Design review of a minibinder against a Pseudomonas aeruginosa DUF1949 protein

A helical phenylalanine, touched by four side chains of the starting binder, was the most distinctive residue of this site on the DUF1949 domain-containing protein from Pseudomonas aeruginosa. Every structure, and every gain, loss or tie in binding, was computed rather than measured.

Target sequence: DVYKRQRFACAFADHALLKARSLALGASVAAEDYGADGVVLTLELPVARFEALQALLVDLSRGQVRLQRLDA

Starting binder, 89 residues: NNEGLTPEQVIQVENELKAGKKAAKYIKKVLKSPLTRKQKKDLMAALASSFIVLGAIEELVKNASEENRKSYRETRKELEKLKRKVEAQ

A model of the two together, with the target as the first chain:
């Protein structure tokens, strides 16, 4: 599988749930950065799983969290 | 050595410990000043998230290396100390 880095930001309250679901879809978490607006997760994810994870994140966050693909 | 864990489980344990340490570092930074109501709420949420994440690896840590078991205990202790400080605000 081809893996690409992805990134999303979420509120602290959503962090554990969204992280657990990302791991369940096959992502690995390369980095987490804490700040005033919450947590930014940098993930490694198979390209084939992008749409599934995107849909899950949007659904669980009521549209507030979107996956951003990084070109690295 | 992380006897009894798969390589993927070792990576999970190490990454979650790293995340917990980053959470602690951020919380300590914010605590250098008195907390607003919003900051207290946000830090309590960050602490709650960190404890959920650490709880999820608790069983894995029992079979991890001595180094990772020590790191887990230290990270958890630090976050518990920070929780008490945030609650006291």
């Amino acid at each position: 599988d081809v893996y690409k880095r992805q990134r999303f930001a979420c509120a602290f309250a959503d962090h554990a749930l969204l992280k657990a679901r990302s791991l369940a879809l096959g992502a690995s978490v390369a980095a987490e950065d804490y700040g005033a607006d919450g947590v930014v997760l940098t993930l490694e994810l198979p390209v084939a799983r992008f749409e599934a994870l995107q849909a899950l994140l949007v659904d669980l966050s009521r549209g507030q969290v979107r996956l951003q693909r990084l070109d690295a | 050595n992380n006897e009894g864990l798969t390589p993927e489980q070792v990576i999970q344990v190490e990454n979650e410990l790293k995340a917990g340490k980053k959470a602690a570092k951020y919380i300590k930074k914010v605590l250098k000043s008195p907390l607003t109501r919003k900051q207290k709420k946000d830090l309590m949420a960050a602490l709650a998230s960190s404890f959920i994440v650490l709880g999820a690896i608790e069983e894995l840590v029992k079979n991890a290396s001595e180094e990772n078991r020590k790191s887990y205990r230290e990270t958890r202790k630090e976050l518990e100390k920070l929780k008490r400080k945030v609650e006291a605000q």

The binder's first helix ran along the target's strand and loop residues from Val29 to Ala36, while its second lay against the target's helical Phe12, His15 and Ala16. Each candidate was made from the best design so far, called the parent sequence.

1. The A19R candidate's predicted affinity sank far below that of the parent sequence. Binder Ala19, in the first helix, had rested against target Glu32, and with arginine no reliable complex emerged. The opposite charges looked compatible, but there may have been too little room for so long a side chain.

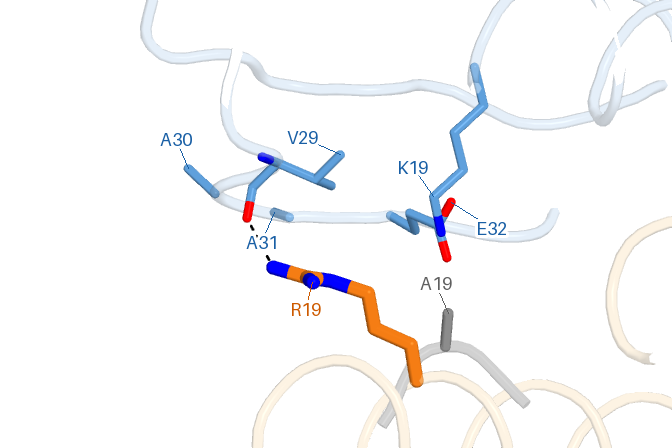
A19R with target Lys19, Val29 and Glu32, showing the old side chain in gray, the new one in orange and target residues in blue. Here and below, any dashes link polar atoms that lie close in one sampled model; the text counts only contacts that most of the models share.

2. The binder carrying A46P was predicted to underperform the parent sequence by a wide margin. Its Ala46 had touched target Phe12, whereas the proline version could not be placed with confidence. Proline lacks a backbone amide hydrogen and probably disturbed the second helix.

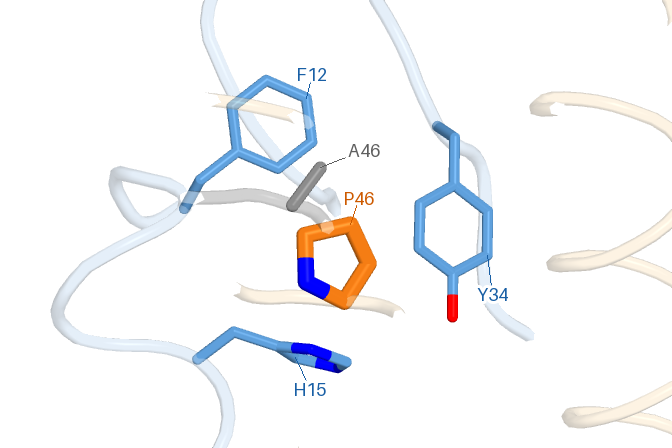
A46P beside target Phe12, His15 and Tyr34.

3. The N15I edit was classed as affinity-reducing in the prediction. Binder Asn15, in the first helix, had hydrogen-bonded to the backbone of target Val29. Isoleucine only grazed that residue, apparently giving up a polar contact for little packing in return.

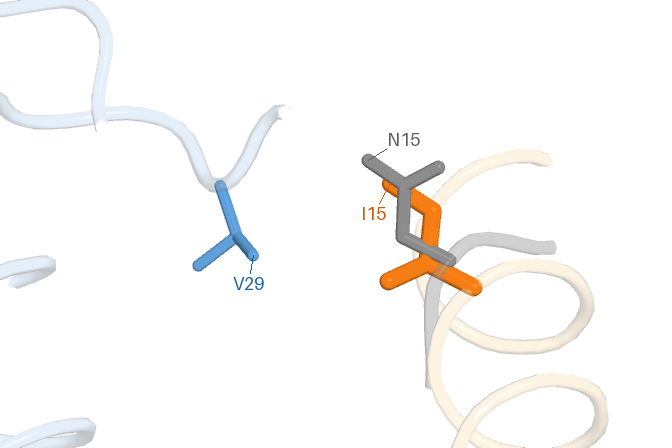
N15I beside target Val29.

4. Y26F and A45Y together likely made the binder neither tighter nor looser than the parent sequence, and were not kept. In the first helix, Phe26 still lay against the target but lost tyrosine's hydrogen bonds to the backbone of target Gly35 and Ala36. In the second, Tyr45 reached target Ala13 as well as Phe12, while binder Ser49 and Ile52 let go of target Ala16. Gains and losses may have cancelled.

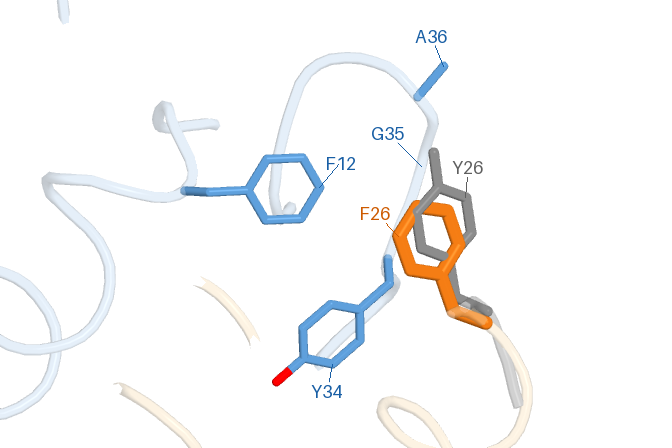
Y26F among target Phe12, Tyr34, Gly35 and Ala36.

5. The D42Y candidate was modelled as a far weaker binder than the parent sequence. Binder Asp42, in the second helix, had sat against target Phe12. An aromatic partner for that ring was plausible, but no dependable binding mode resulted, perhaps because of the added bulk or the lost charge.

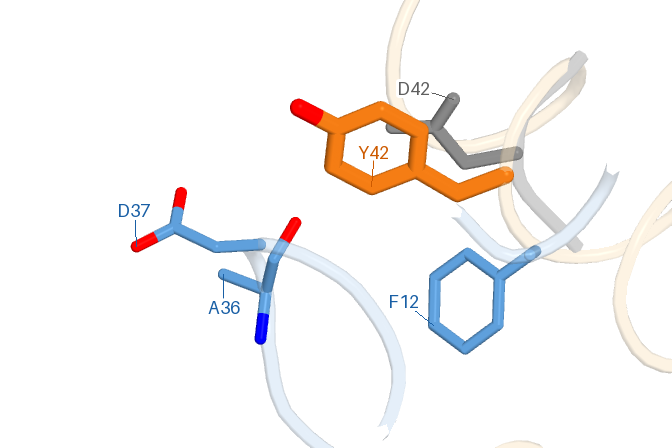
D42Y laid onto the parent's pose, with target Phe12, Ala36 and Asp37.

6. With the parent sequence as the baseline, N15R and A45Y raised predicted affinity, and both were carried forward. Binder Arg15 exchanged the hydrogen bond to target Val29 for packing against Ala30 and a salt bridge with Glu44, a reach suited to its long, positive side chain. Binder Tyr45 again covered target Phe12 and Ala13, while Ser49 and Ile52 lost some contact with the target helix. Comparison with the fourth candidate hinted at a role for arginine, but neither edit was made alone.

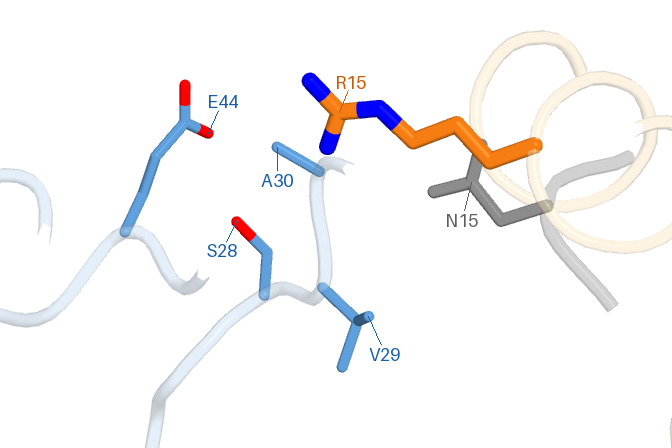
N15R with target Ser28, Val29, Ala30 and Glu44.

7. With D42Y made on the new parent sequence, computed affinity again fell steeply. Replacing the aspartate next to target Phe12 left the complex unresolved, as before, so the problem persisted across both backgrounds.

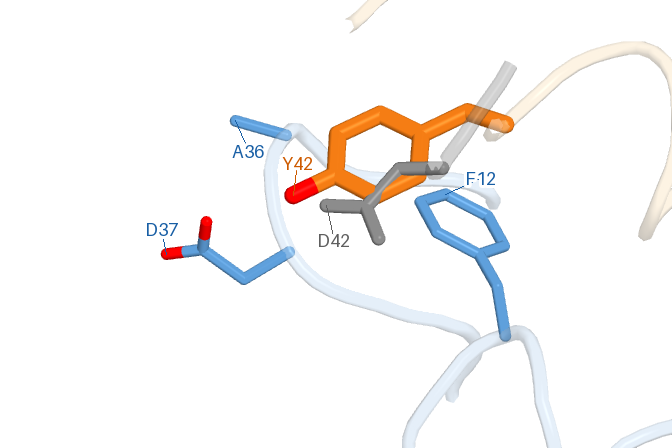
D42Y near target Phe12, Ala36 and Asp37.

8. The binder carrying D42N was expected to fall far short of the parent sequence. Asparagine kept the contact with target Phe12, and binder Ser49 and Val53 even gained packing against target His15 and Lys19, respectively. The contacts did not explain the loss. Since asparagine is about the size of aspartate, the negative charge may have mattered.

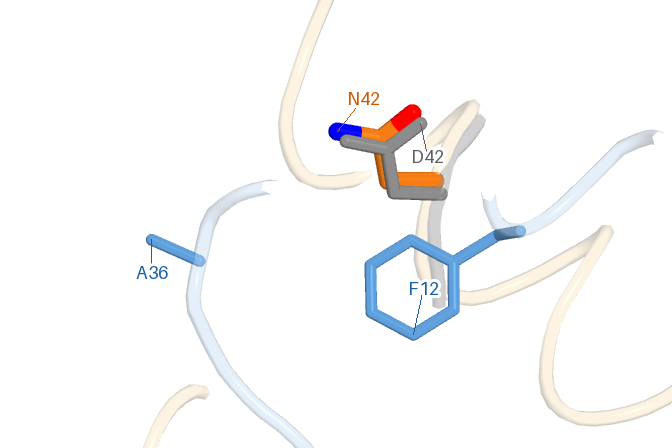
D42N near target Phe12 and Ala36.

9. The prediction classed S49E as strongly affinity-reducing. Binder Ser49, in the second helix, had hydrogen-bonded to target His15, and glutamate left no credible bound arrangement. A short polar side chain probably fitted this close approach better than a long, charged one.

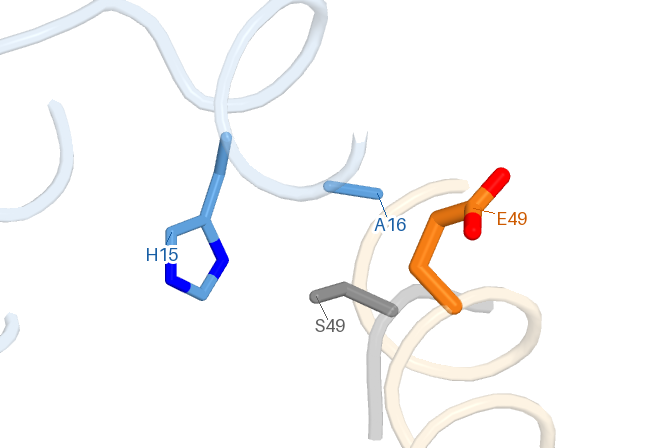
S49E laid onto the parent's pose, with target His15 and Ala16.

10. A46S likely made the binder much looser than the parent sequence. Alanine had offered target Phe12 a methyl group, and with serine the binder's placement became uncertain. A hydroxyl may have been costly to bury against the nonpolar ring.

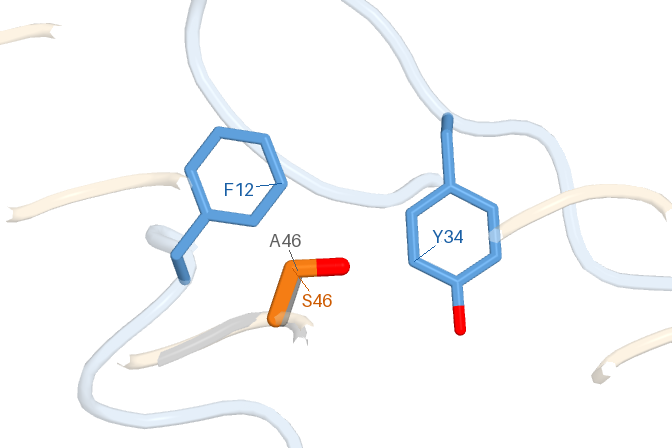
A46S beside target Phe12 and Tyr34.

11. The candidate with E16W and A19M was predicted to be a far weaker binder than the parent sequence. In the first helix, Glu16 had formed a salt bridge with target Lys19, despite lying near the like-charged target Glu32, which binder Ala19 touched. No trustworthy complex formed with the two larger residues. The lost salt bridge, crowding at position 19, or both could have been responsible.

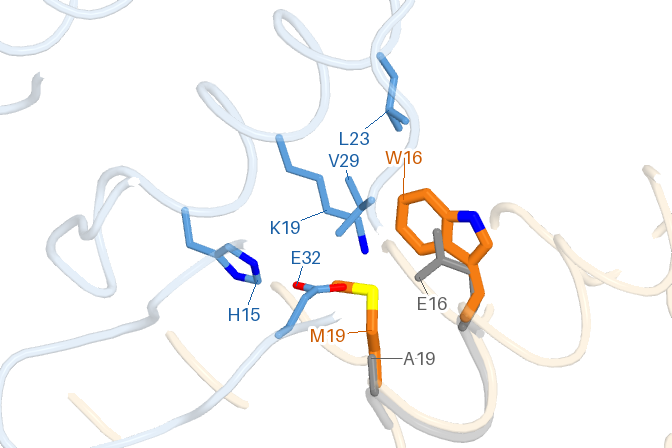
E16W and A19M laid onto the parent's pose, with target His15, Lys19, Leu23, Val29 and Glu32.

12. Relative to the parent sequence, Y26R sharply lowered computed affinity. Binder Tyr26 had nestled against target Phe12, Tyr34 and Gly35 while hydrogen-bonding to the loop backbone. Arginine gave no settled pose, suggesting that a flexible hydrogen-bond donor could not stand in for the ring and its hydroxyl.

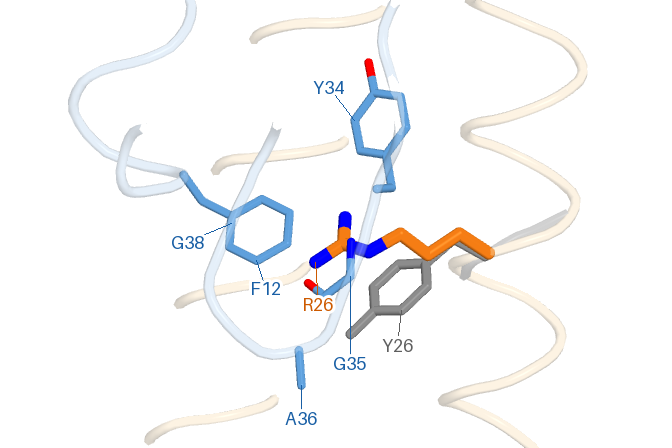
Y26R laid onto the parent's pose, with target Phe12, Tyr34, Gly35 and Ala36.

13. The Y45D candidate's predicted affinity stayed about level with the parent sequence, so tyrosine was retained. Aspartate still touched target Phe12 and Ala13. Binder Ser49 and Ile52 regained their contacts with the target helix, while Arg15 lost target Ala30 and Glu44. This looked like an even trade, and position 45 did not seem to require a ring.

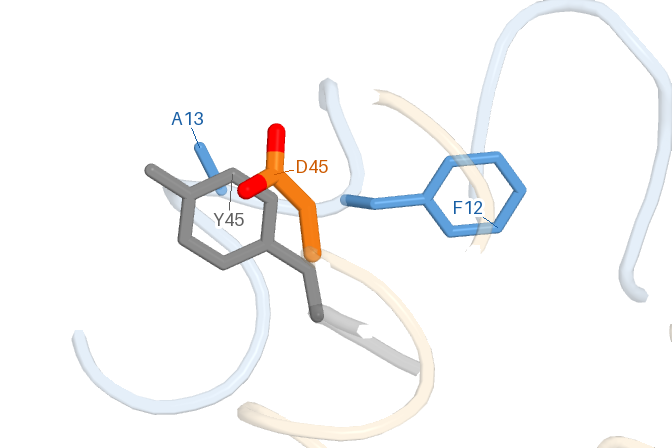
Y45D beside target Phe12 and Ala13.

14. With Y26F as its only edit, the binder was predicted to underperform the parent sequence. Phenylalanine preserved the packing against target Phe12, Tyr34 and Gly35 but lost the hydrogen bonds to the Gly35 and Ala36 backbone. This isolated the hydroxyl, which apparently helped anchor the target loop.

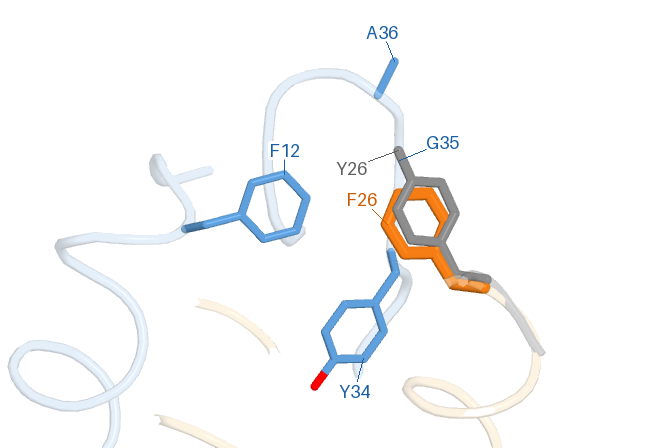
Y26F with target Phe12, Tyr34, Gly35 and Ala36.

15. A46L was computed to be affinity-enhancing and joined the parent sequence. Where alanine had touched only target Phe12, leucine also reached Tyr34. Set beside the proline and serine results, this suggested a preference for a helix-friendly, nonpolar side chain long enough to span both rings.

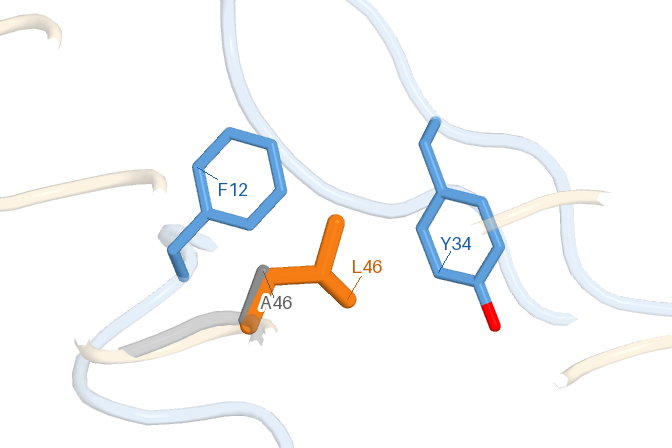
A46L beside target Phe12 and Tyr34.

16. Y26L likely made the binder far looser than the parent sequence. Tyrosine had lain against target Tyr34 and Gly35 and hydrogen-bonded to the loop, but the leucine version could not be positioned reliably. The loss was larger than with phenylalanine, implying that the flat ring mattered as well as the hydroxyl.

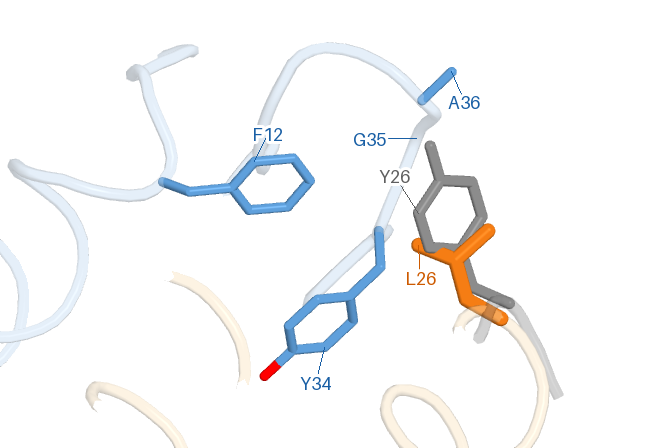
Y26L among target Phe12, Tyr34, Gly35 and Ala36.

17. The V53F candidate was modelled as a stronger binder than the parent sequence and was kept. Binder Val53, in the second helix, had scarcely reached target Lys19. Phenylalanine spread over target Ala16, Lys19, Ala20 and Leu23, and binder Ser49 gained packing against target His15 and Ala16. The ring probably covered a nonpolar patch, including lysine's hydrocarbon stem, that valine was too short to use.

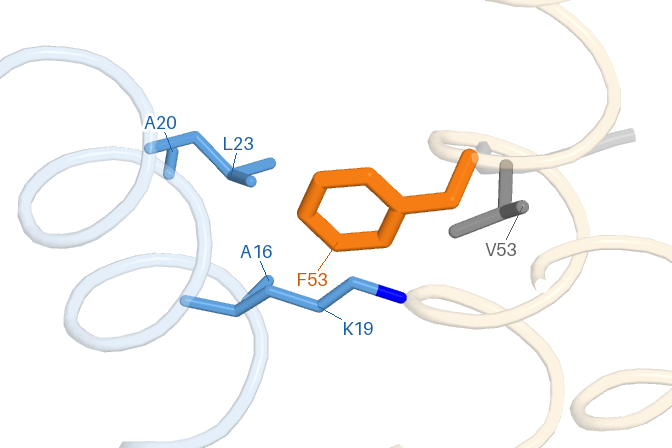
V53F with target Ala16, Lys19, Ala20 and Leu23.

The best design combined N15R, A45Y, A46L and V53F. It was predicted to bind far better than the starting binder, with a confidently modelled interface.

Final sequence: NNEGLTPEQVIQVERELKAGKKAAKYIKKVLKSPLTRKQKKDLMYLLASSFIFLGAIEELVKNASEENRKSYRETRKELEKLKRKVEAQ

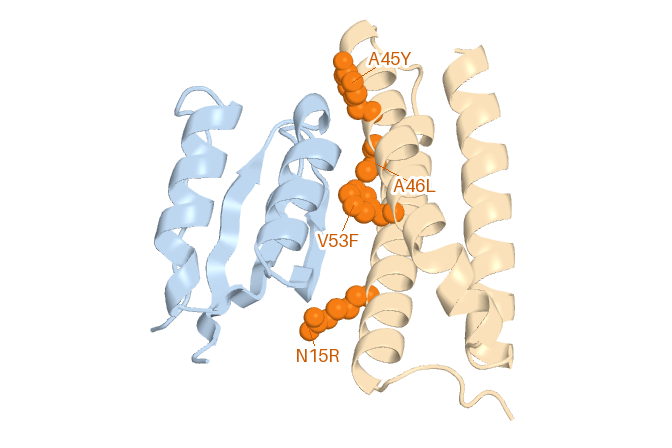
The whole final complex, with the target in pale blue, the binder in pale orange and side chains that differ from the start as orange spheres.

Overall, the predictions favored nonpolar packing around the target's Phe12 and Tyr34 and along its helix. On the binder, that meant leucine at 46 to span the two rings, phenylalanine at 53 to cover the helical patch, and tyrosine at 26 to combine a ring with hydrogen bonds to the loop. Position 45 accepted either tyrosine or aspartate. Binder Arg15, Glu16 and Lys22 paired with target Glu44, Lys19 and Asp33, respectively, although none of these salt bridges was tested alone. The predictions also favored keeping the binder's small Ala19, short polar Ser49 and acidic Asp42. They went against long side chains at 19, glutamate at 49, tyrosine or asparagine at 42, proline or serine at 46, isoleucine at 15, and every replacement tried for Tyr26.